# A minibinder against a MalT-like TPR domain

The target is a MalT-like TPR region domain-containing protein from Streptomycetaceae. The site lies mostly on its helices, with some loops, and mixes aromatic, aliphatic and charged side chains.

Target sequence: MIHARFLEERAEDSRELELFERAAELYEGLGDVRGQGEAVFWVGTFHQVVRDDTETALPAFRRALDLATEAGDRLTMSFALRHLGFADHMAGRLDAARVHFEESTRLRRELGFLPGVAANLIGLAYLTAQQERRDDAAALLKEATELAETTGSNGVLRWIAGARKELNLL

The starting binder has 64 residues and meets the target through two helices and their connecting loop.

Starting sequence: MESEESGEDERSKKEKEEIEEEARNLIKAFVRYLFSRFKENPDFPGPFSFPPLILEDFDFFLRE

This is the structural model for those sequences.
């Protein structure tokens, strides 16, 4: 039973994207940098998760991070940084991945977005274990577990359990 | 003289606010669309397949 990691594209998806691109045009006409960063991030997300199109998605996440940073939009920054962290990890750029995940985590703590912190700690645990720091990786997953339990984030708990099993940290 | 300029500035500000509201509504509608798609298929295979977004990301974005 293998299911695709991302969504399967439907005909309606293109129409929804066209409506969304309208929003991006409106923000651009207003000179609203925060709105532009938000719109560019979600365009990148559509290409990544609906079309499985990393080539289009990654430049969008970089642009979204730049726009969100200019605007001081910490939420959009935290999303873009997480996506870039994944890309760096997949490309073997482990130090860059850690920097992106750590900054995303810091922002999510400031925002009080605790399930999002727990999700980032999972990513950091994979990086940390890959760098031969198993005790530190276990500590990251312990903290992620505490946050996910406190917030009732059962999906995150399932991902934590998977990470412990795969990293042999049980 | 300046009060009449203030009246025109107020109309322009109101028009800008309407455009901002339209843009925000379009973004939220798109995000809700993606959220519904994610709820249909929340699982990802493997650790490098751990999703770039979790369901709580959508909830947190849409709270405001």
């Amino acid at each position: 039973m293998i299911h695709a990691r991302f969504l399967e594209e439907r005909a309606e998806d293109s129409r929804e994207l066209e409506l969304f691109e309208r929003a991006a045009e409106l923000y651009e006409g207003l000179g609203d940098v925060r709105g532009q960063g938000e719109a560019v991030f979600w365009v990148g997300t559509f290409h990544q998760v609906v079309r499985d199109d990393t080539e289009t998605a990654l430049p969008a996440f970089r642009r979204a991070l730049d726009l969100a940073t200019e605007a001081g939009d910490r939420l959009t920054m935290s999303f873009a940084l997480r996506h870039l962290g994944f890309a760096d990890h997949m490309a073997g750029r482990l130090d860059a991945a850690r920097v992106h995940f750590e900054e995303s985590t810091r922002l999510r703590r400031e925002l009080g977005f605790l399930p999002g912190v727990a999700a980032n700690l999972i990513g950091l645990a994979y990086l940390t274990a890959q760098q031969e720091r198993r005790d530190d990786a276990a500590a990251l997953l312990k903290e992620a577990t505490e946050l996910a339990e406190t917030t009732g984030s059962n999906g995150v708990l399932r991902w934590i359990a998977g990470a412990r099993k795969e990293l042999n940290l049980l | 003289m300046e009060s009449e300029e203030s009246g025109e500035d107020e109309r322009s500000k109101k028009e800008k606010e309407e455009i901002e509201e339209e843009a925000r509504n379009l973004i939220k509608a798109f995000v809700r669309y993606l959220f519904s798609r994610f709820k249909e298929n929340p699982d990802f295979p493997g650790p490098f397949s751990f999703p770039p977004l979790i369901l709580e990301d959508f909830d947190f974005f849409l709270r405001e």

All structures and changes in binding here are computed, not measured. Mutations always refer to the binder, and each variant is compared with the parent sequence, the best design so far.

## Along the binder's helices

How would L34Q with P45Y change engagement with the target?

Result: Predicted engagement weakens sharply. In helix 1, L34 rests on target W42, while Q34 finds no steady partner. In the loop, Y45 only grazes the target, as proline did. Losing a hydrophobic contact may be the cost, but neither mutation is isolated.

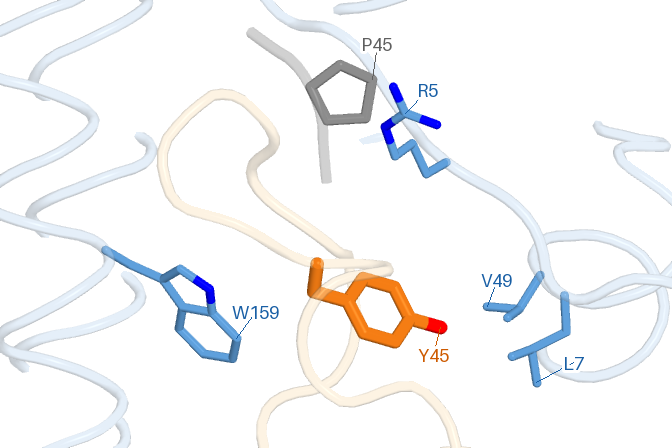
P45Y near target R5 and V49, old binder overlaid on the new pose, with the old side chain gray, the new orange and target residues blue. Dashes in these pictures mark polar contacts in a single prediction; the discussion ignores those that don't recur across predictions.

Does K16I weaken or strengthen the grip?

Result: Neither, in the prediction. Both residues lie against target L30, so this helix 1 contact seems not to need lysine's charge.

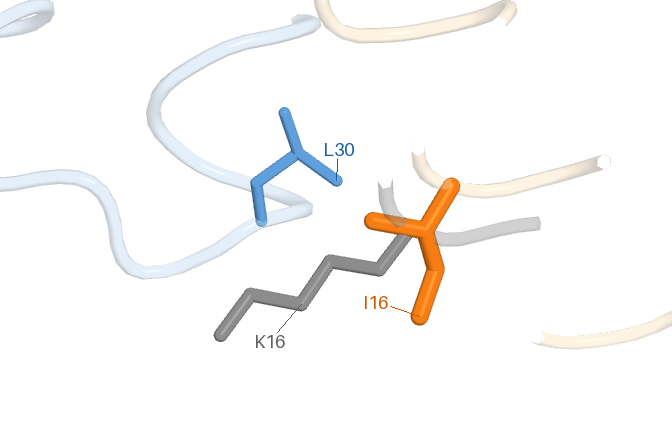
K16I beside target L30.

Does the F60L variant bind less or more avidly than the parent sequence?

Result: Far less avidly, by prediction. F60 in helix 2 sits against target L75 and F113. The variant has no reliable pose, so its contacts cannot explain the drop.

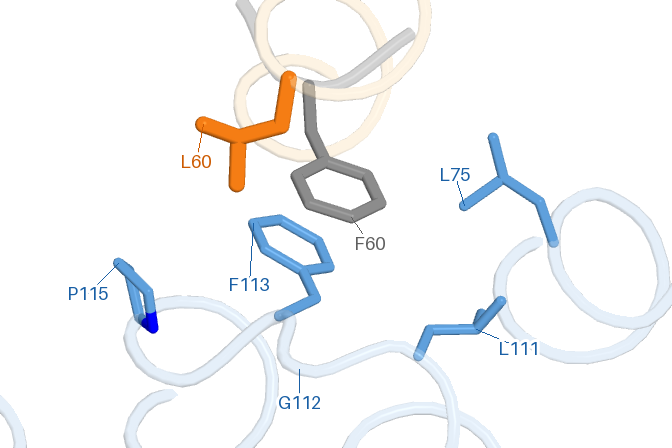
F60L near target L75 and F113, overlaid on the parent's pose.

How would R24H with L34I change engagement?

Result: Computed engagement is about the same. Position 24 in helix 1 gives up a salt bridge to target E38, but also escapes the like charge of target R34, which may compensate. I34 stays hydrophobic, touching target F46 instead of W42.

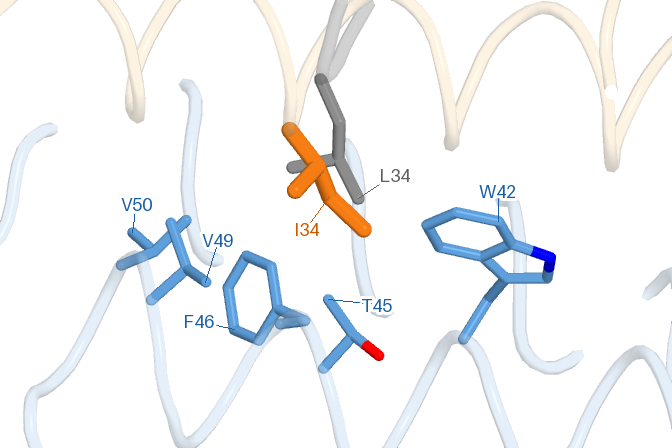
L34I among target W42, F46 and V49.

## The connecting loop and its flanks

Do L53F and F60D loosen or tighten the grip?

Result: They are predicted to loosen it greatly. Loop residue 53 leaves target T45 and H83 for W159, and D60 makes no steady contact. A carboxylate probably suits the greasy L75 and F113 patch poorly, though either mutation could be responsible.

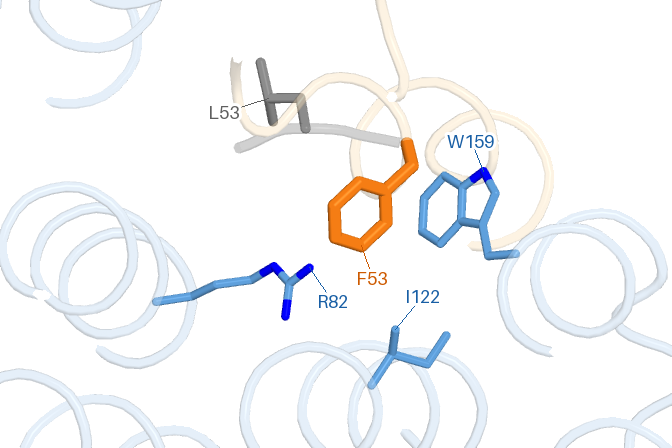
L53F near target R82 and W159, old binder overlaid on the new pose.

Does R37A with P51G bind less or more avidly?

Result: Much less avidly in the model. In helix 1, alanine loses R37's salt bridge to target D13 and hydrogen bond to the target E8 backbone. In the loop, G51 loses the backbone hydrogen bond to target R82 and only skims W159. Both losses plausibly matter.

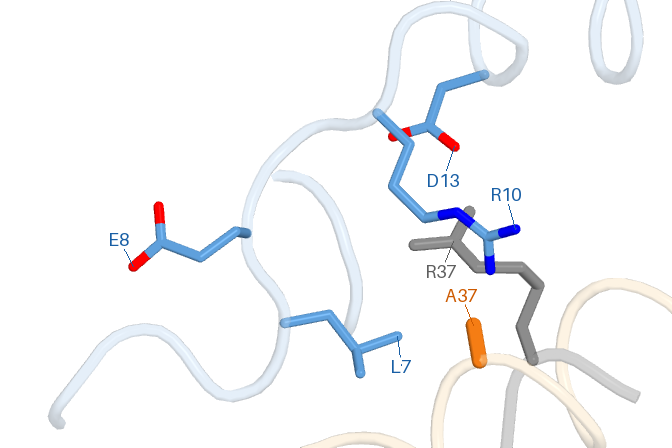
R37A near target E8, R10 and D13.

What would R24L with L34I do to engagement?

Result: Predicted engagement hardly moves. L24 merely brushes target Y27, while I34 reaches target W42 and F46. Again the salt bridge from binder R24 looks dispensable, at least alongside I34.

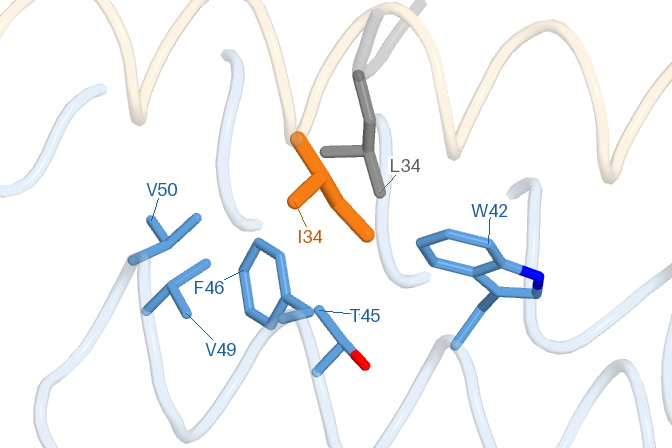
L34I beside target W42 and F46.

## The C-terminus, position 60 and helix 1

Does E64Q weaken or strengthen the grip?

Result: It strengthens the predicted grip. The terminal glutamate has no steady partner, whereas glutamine settles against target L75. Removing the side chain's charge probably eases its approach to this hydrophobic surface. E64Q joins the parent sequence.

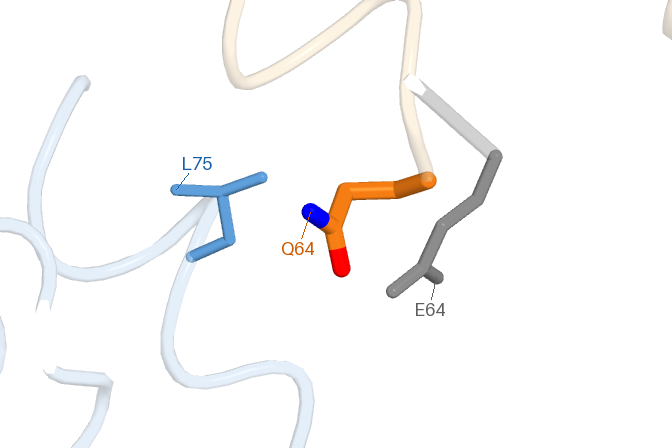
E64Q beside target L75.

Does A23T with F44Y bind less or more avidly?

Result: Far less avidly, as computed. A23 in helix 1 nestles against target L26 and Y27. Threonine hydrogen-bonds to Y27 but leaves L26, and the pose shifts, breaking binder E22's salt bridge to target R22. In the loop, Y44 loses phenylalanine's contact with target F6.

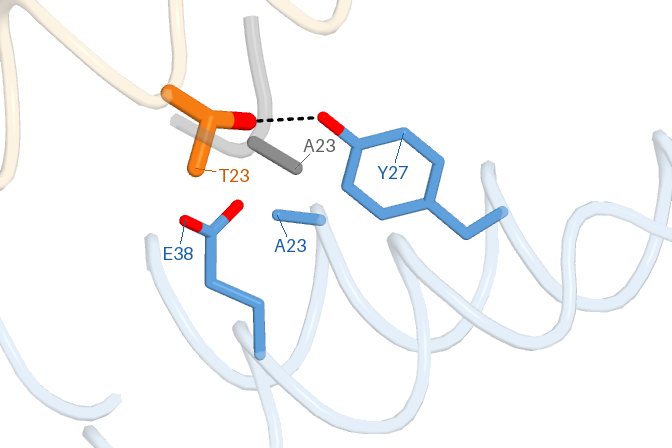
A23T near target Y27 and E38, old binder overlaid on the new pose.

How would A23L with F60W change engagement?

Result: It is expected to weaken. W60 keeps target L75 and F113 and adds G112. L23 moves to target F20, E38 and A39, and the pose shifts again. Extra bulk at 23 may displace the helix, though tryptophan's share is unknown.

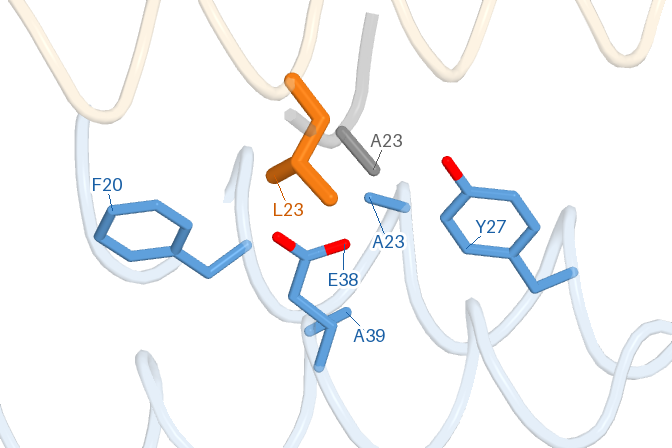
A23L near target F20, E38 and A39, old binder overlaid on the new pose.

Do E22L and F60I loosen or tighten the grip?

Result: The modelled grip loosens greatly. L22 still touches target L26 but cannot form a salt bridge with target R22. I60 trades target L75 and F113 for F79, and the pose shifts. Either change could contribute.

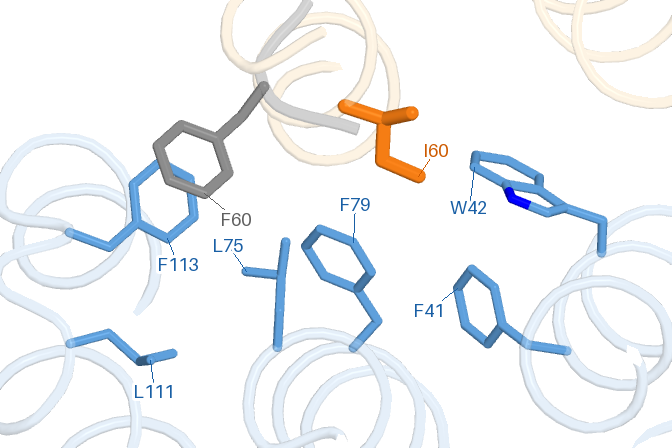
F60I near target L75, F79 and F113.

Does A23E bind less or more avidly?

Result: Much less avidly, by prediction. Glutamate hydrogen-bonds to target Y27 but lies near the like-charged target E38. As with threonine and leucine, the pose shifts and binder E22's salt bridge breaks, suggesting little room beyond alanine's methyl group.

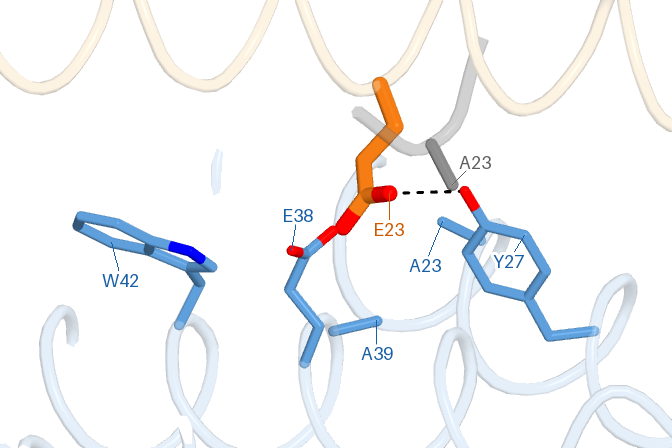
A23E near target Y27 and E38, old binder overlaid on the new pose.

## Loop positions 48 and 50 and the helices

How would F50M with F60L change engagement?

Result: Predicted engagement weakens. F50's ring spans target R82, I122, G123, Y126 and W159, while the slimmer methionine keeps only I122 and G123. Binder Q64 loses target L75. L60 retains L75 and F113 here, and the contacts do not explain why this drop is milder than with F60L alone on the earlier parent.

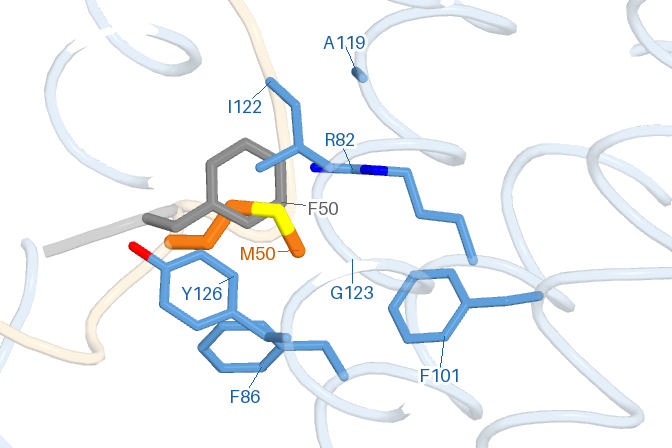
F50M among target R82, I122 and Y126.

Does K16M weaken or strengthen the grip?

Result: The computed grip is essentially unchanged. Methionine lies on target L30, as lysine and isoleucine do, so any of these carbon chains seems sufficient.

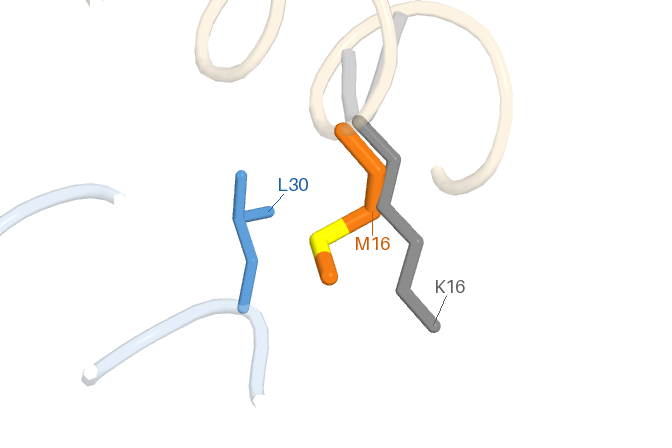
K16M beside target L30.

Does F48L bind less or more avidly?

Result: About equally avidly in the model. Both side chains only graze target Y126 and E166, so the ring appears to contribute little.

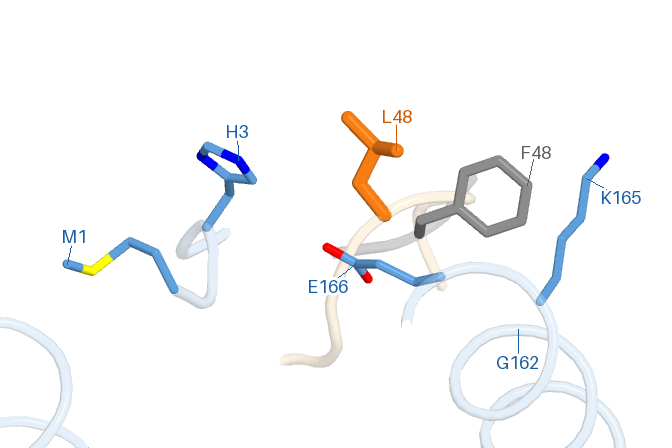
F48L near target K165 and E166.

How would L34I with F48G change engagement?

Result: It strengthens predicted engagement. I34 extends from target W42 to F46 and V49, and binder F30 gains target L17 and V43. G48 makes a backbone hydrogen bond to target E166, perhaps allowed by glycine's flexibility. Neither mutation is tested alone, and both join the parent sequence.

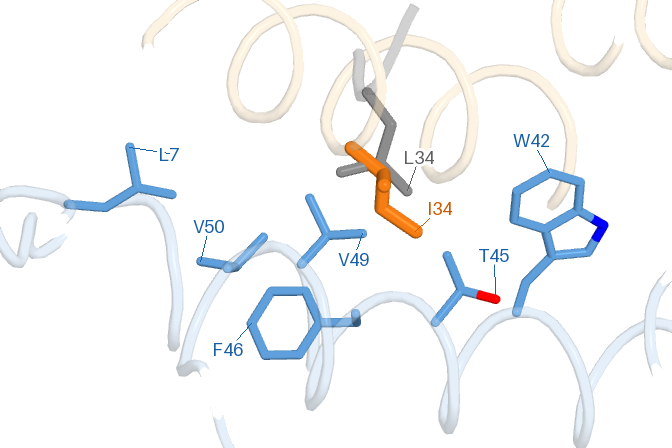
L34I among target W42, F46 and V49.

## Around the start of helix 2, and position 27

Does E56N loosen or tighten the grip?

Result: It is predicted to loosen it greatly. E56 in helix 2 rests on target P115, while the shorter asparagine moves to target A119 and W159. Far away, binder I34 loses target W42, suggesting a wider disturbance. E56 shows no salt bridge that would explain the size of the drop.

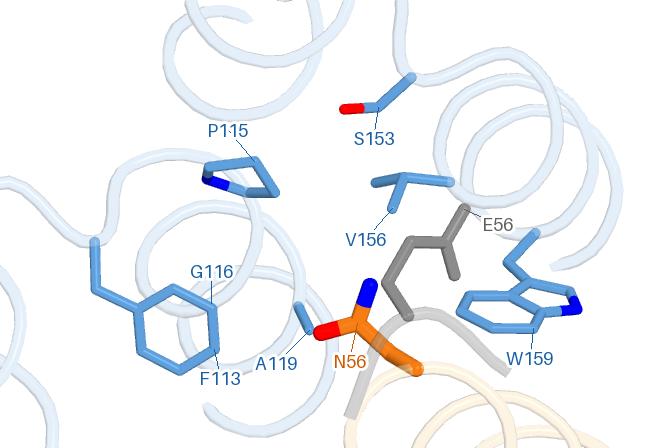
E56N near target P115, A119 and W159.

Does L53R with F60D bind less or more avidly?

Result: Far less avidly, as computed. In the parent sequence, L53 touches target H83, and F60 covers target L75 and F113. Charging both hydrophobic positions may disrupt the fit, but no dependable pose emerges to show how.

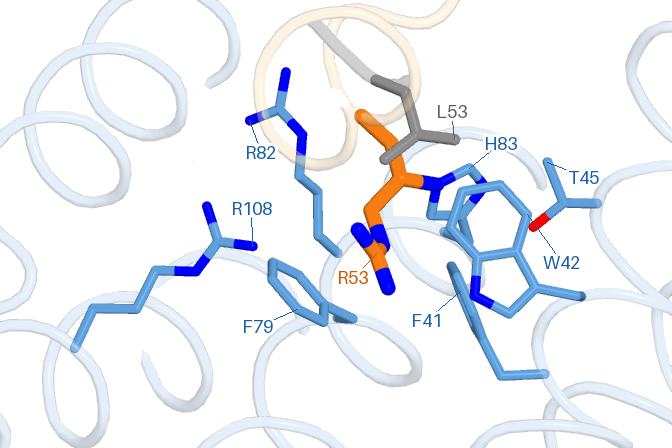
L53R near target R82, H83 and R108.

How would I27L with L53R change engagement?

Result: Predicted engagement weakens sharply. In helix 1, L27 keeps isoleucine's partners, target F20, E38 and W42. R53 leaves target H83 for W159, as F53 did, and makes a backbone hydrogen bond to target R82. That relocation makes L53R the likelier cause, though it is not isolated.

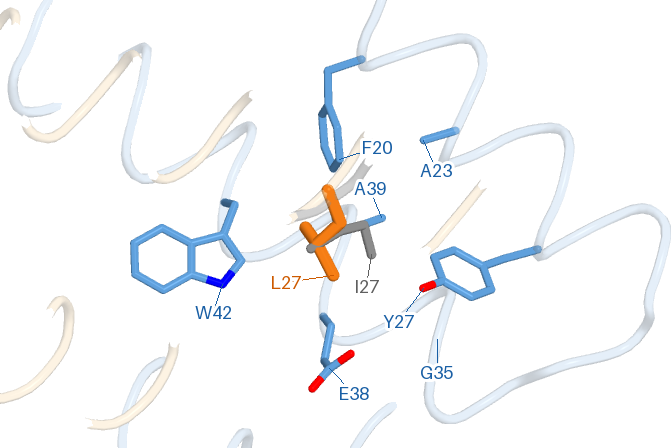
I27L among target F20, E38 and W42.

## What this target wants

The best design carries L34I, F48G and E64Q. It is predicted to bind far better than the start, with a confidently modelled interface.

Final sequence: MESEESGEDERSKKEKEEIEEEARNLIKAFVRYIFSRFKENPDFPGPGSFPPLILEDFDFFLRQ

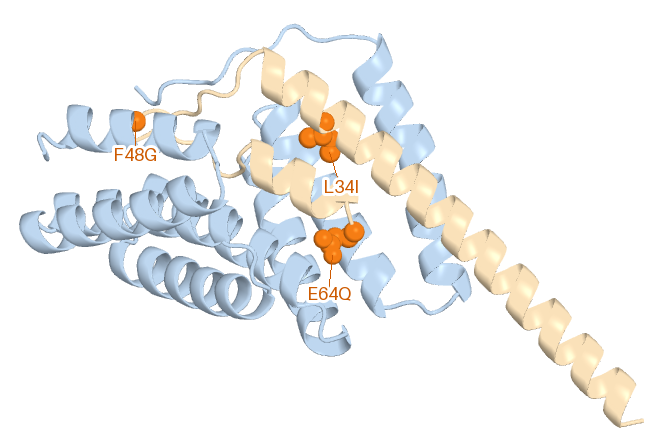
The final complex, target pale blue and binder pale orange, with side chains that differ from the start as orange spheres.

The predictions favor a hydrophobic face on helix 1, with binder I27, F30, V31 and I34 gathered around target W42, joined by F58 and F61 from helix 2. They favor a small alanine at 23 and, on evidence from paired mutations, keeping the salt bridges from binder E22 to target R22 and from binder R37 to target D13.

In the binder's loop, they favor aromatic F50, P51 and L53 near target W159, R82 and H83, and glycine at 48 together with I34. Toward the C-terminus, they favor E56 against target P115, with phenylalanine at 60 and neutral glutamine at 64 against target L75. Binder positions 16 and 24 appear tolerant.

The changes to avoid, by these predictions, are larger residues at 23, asparagine at 56 and replacement of F60. Glutamine at 34 and bulky or charged residues at 53 also look unfavorable, though they appear only alongside other mutations.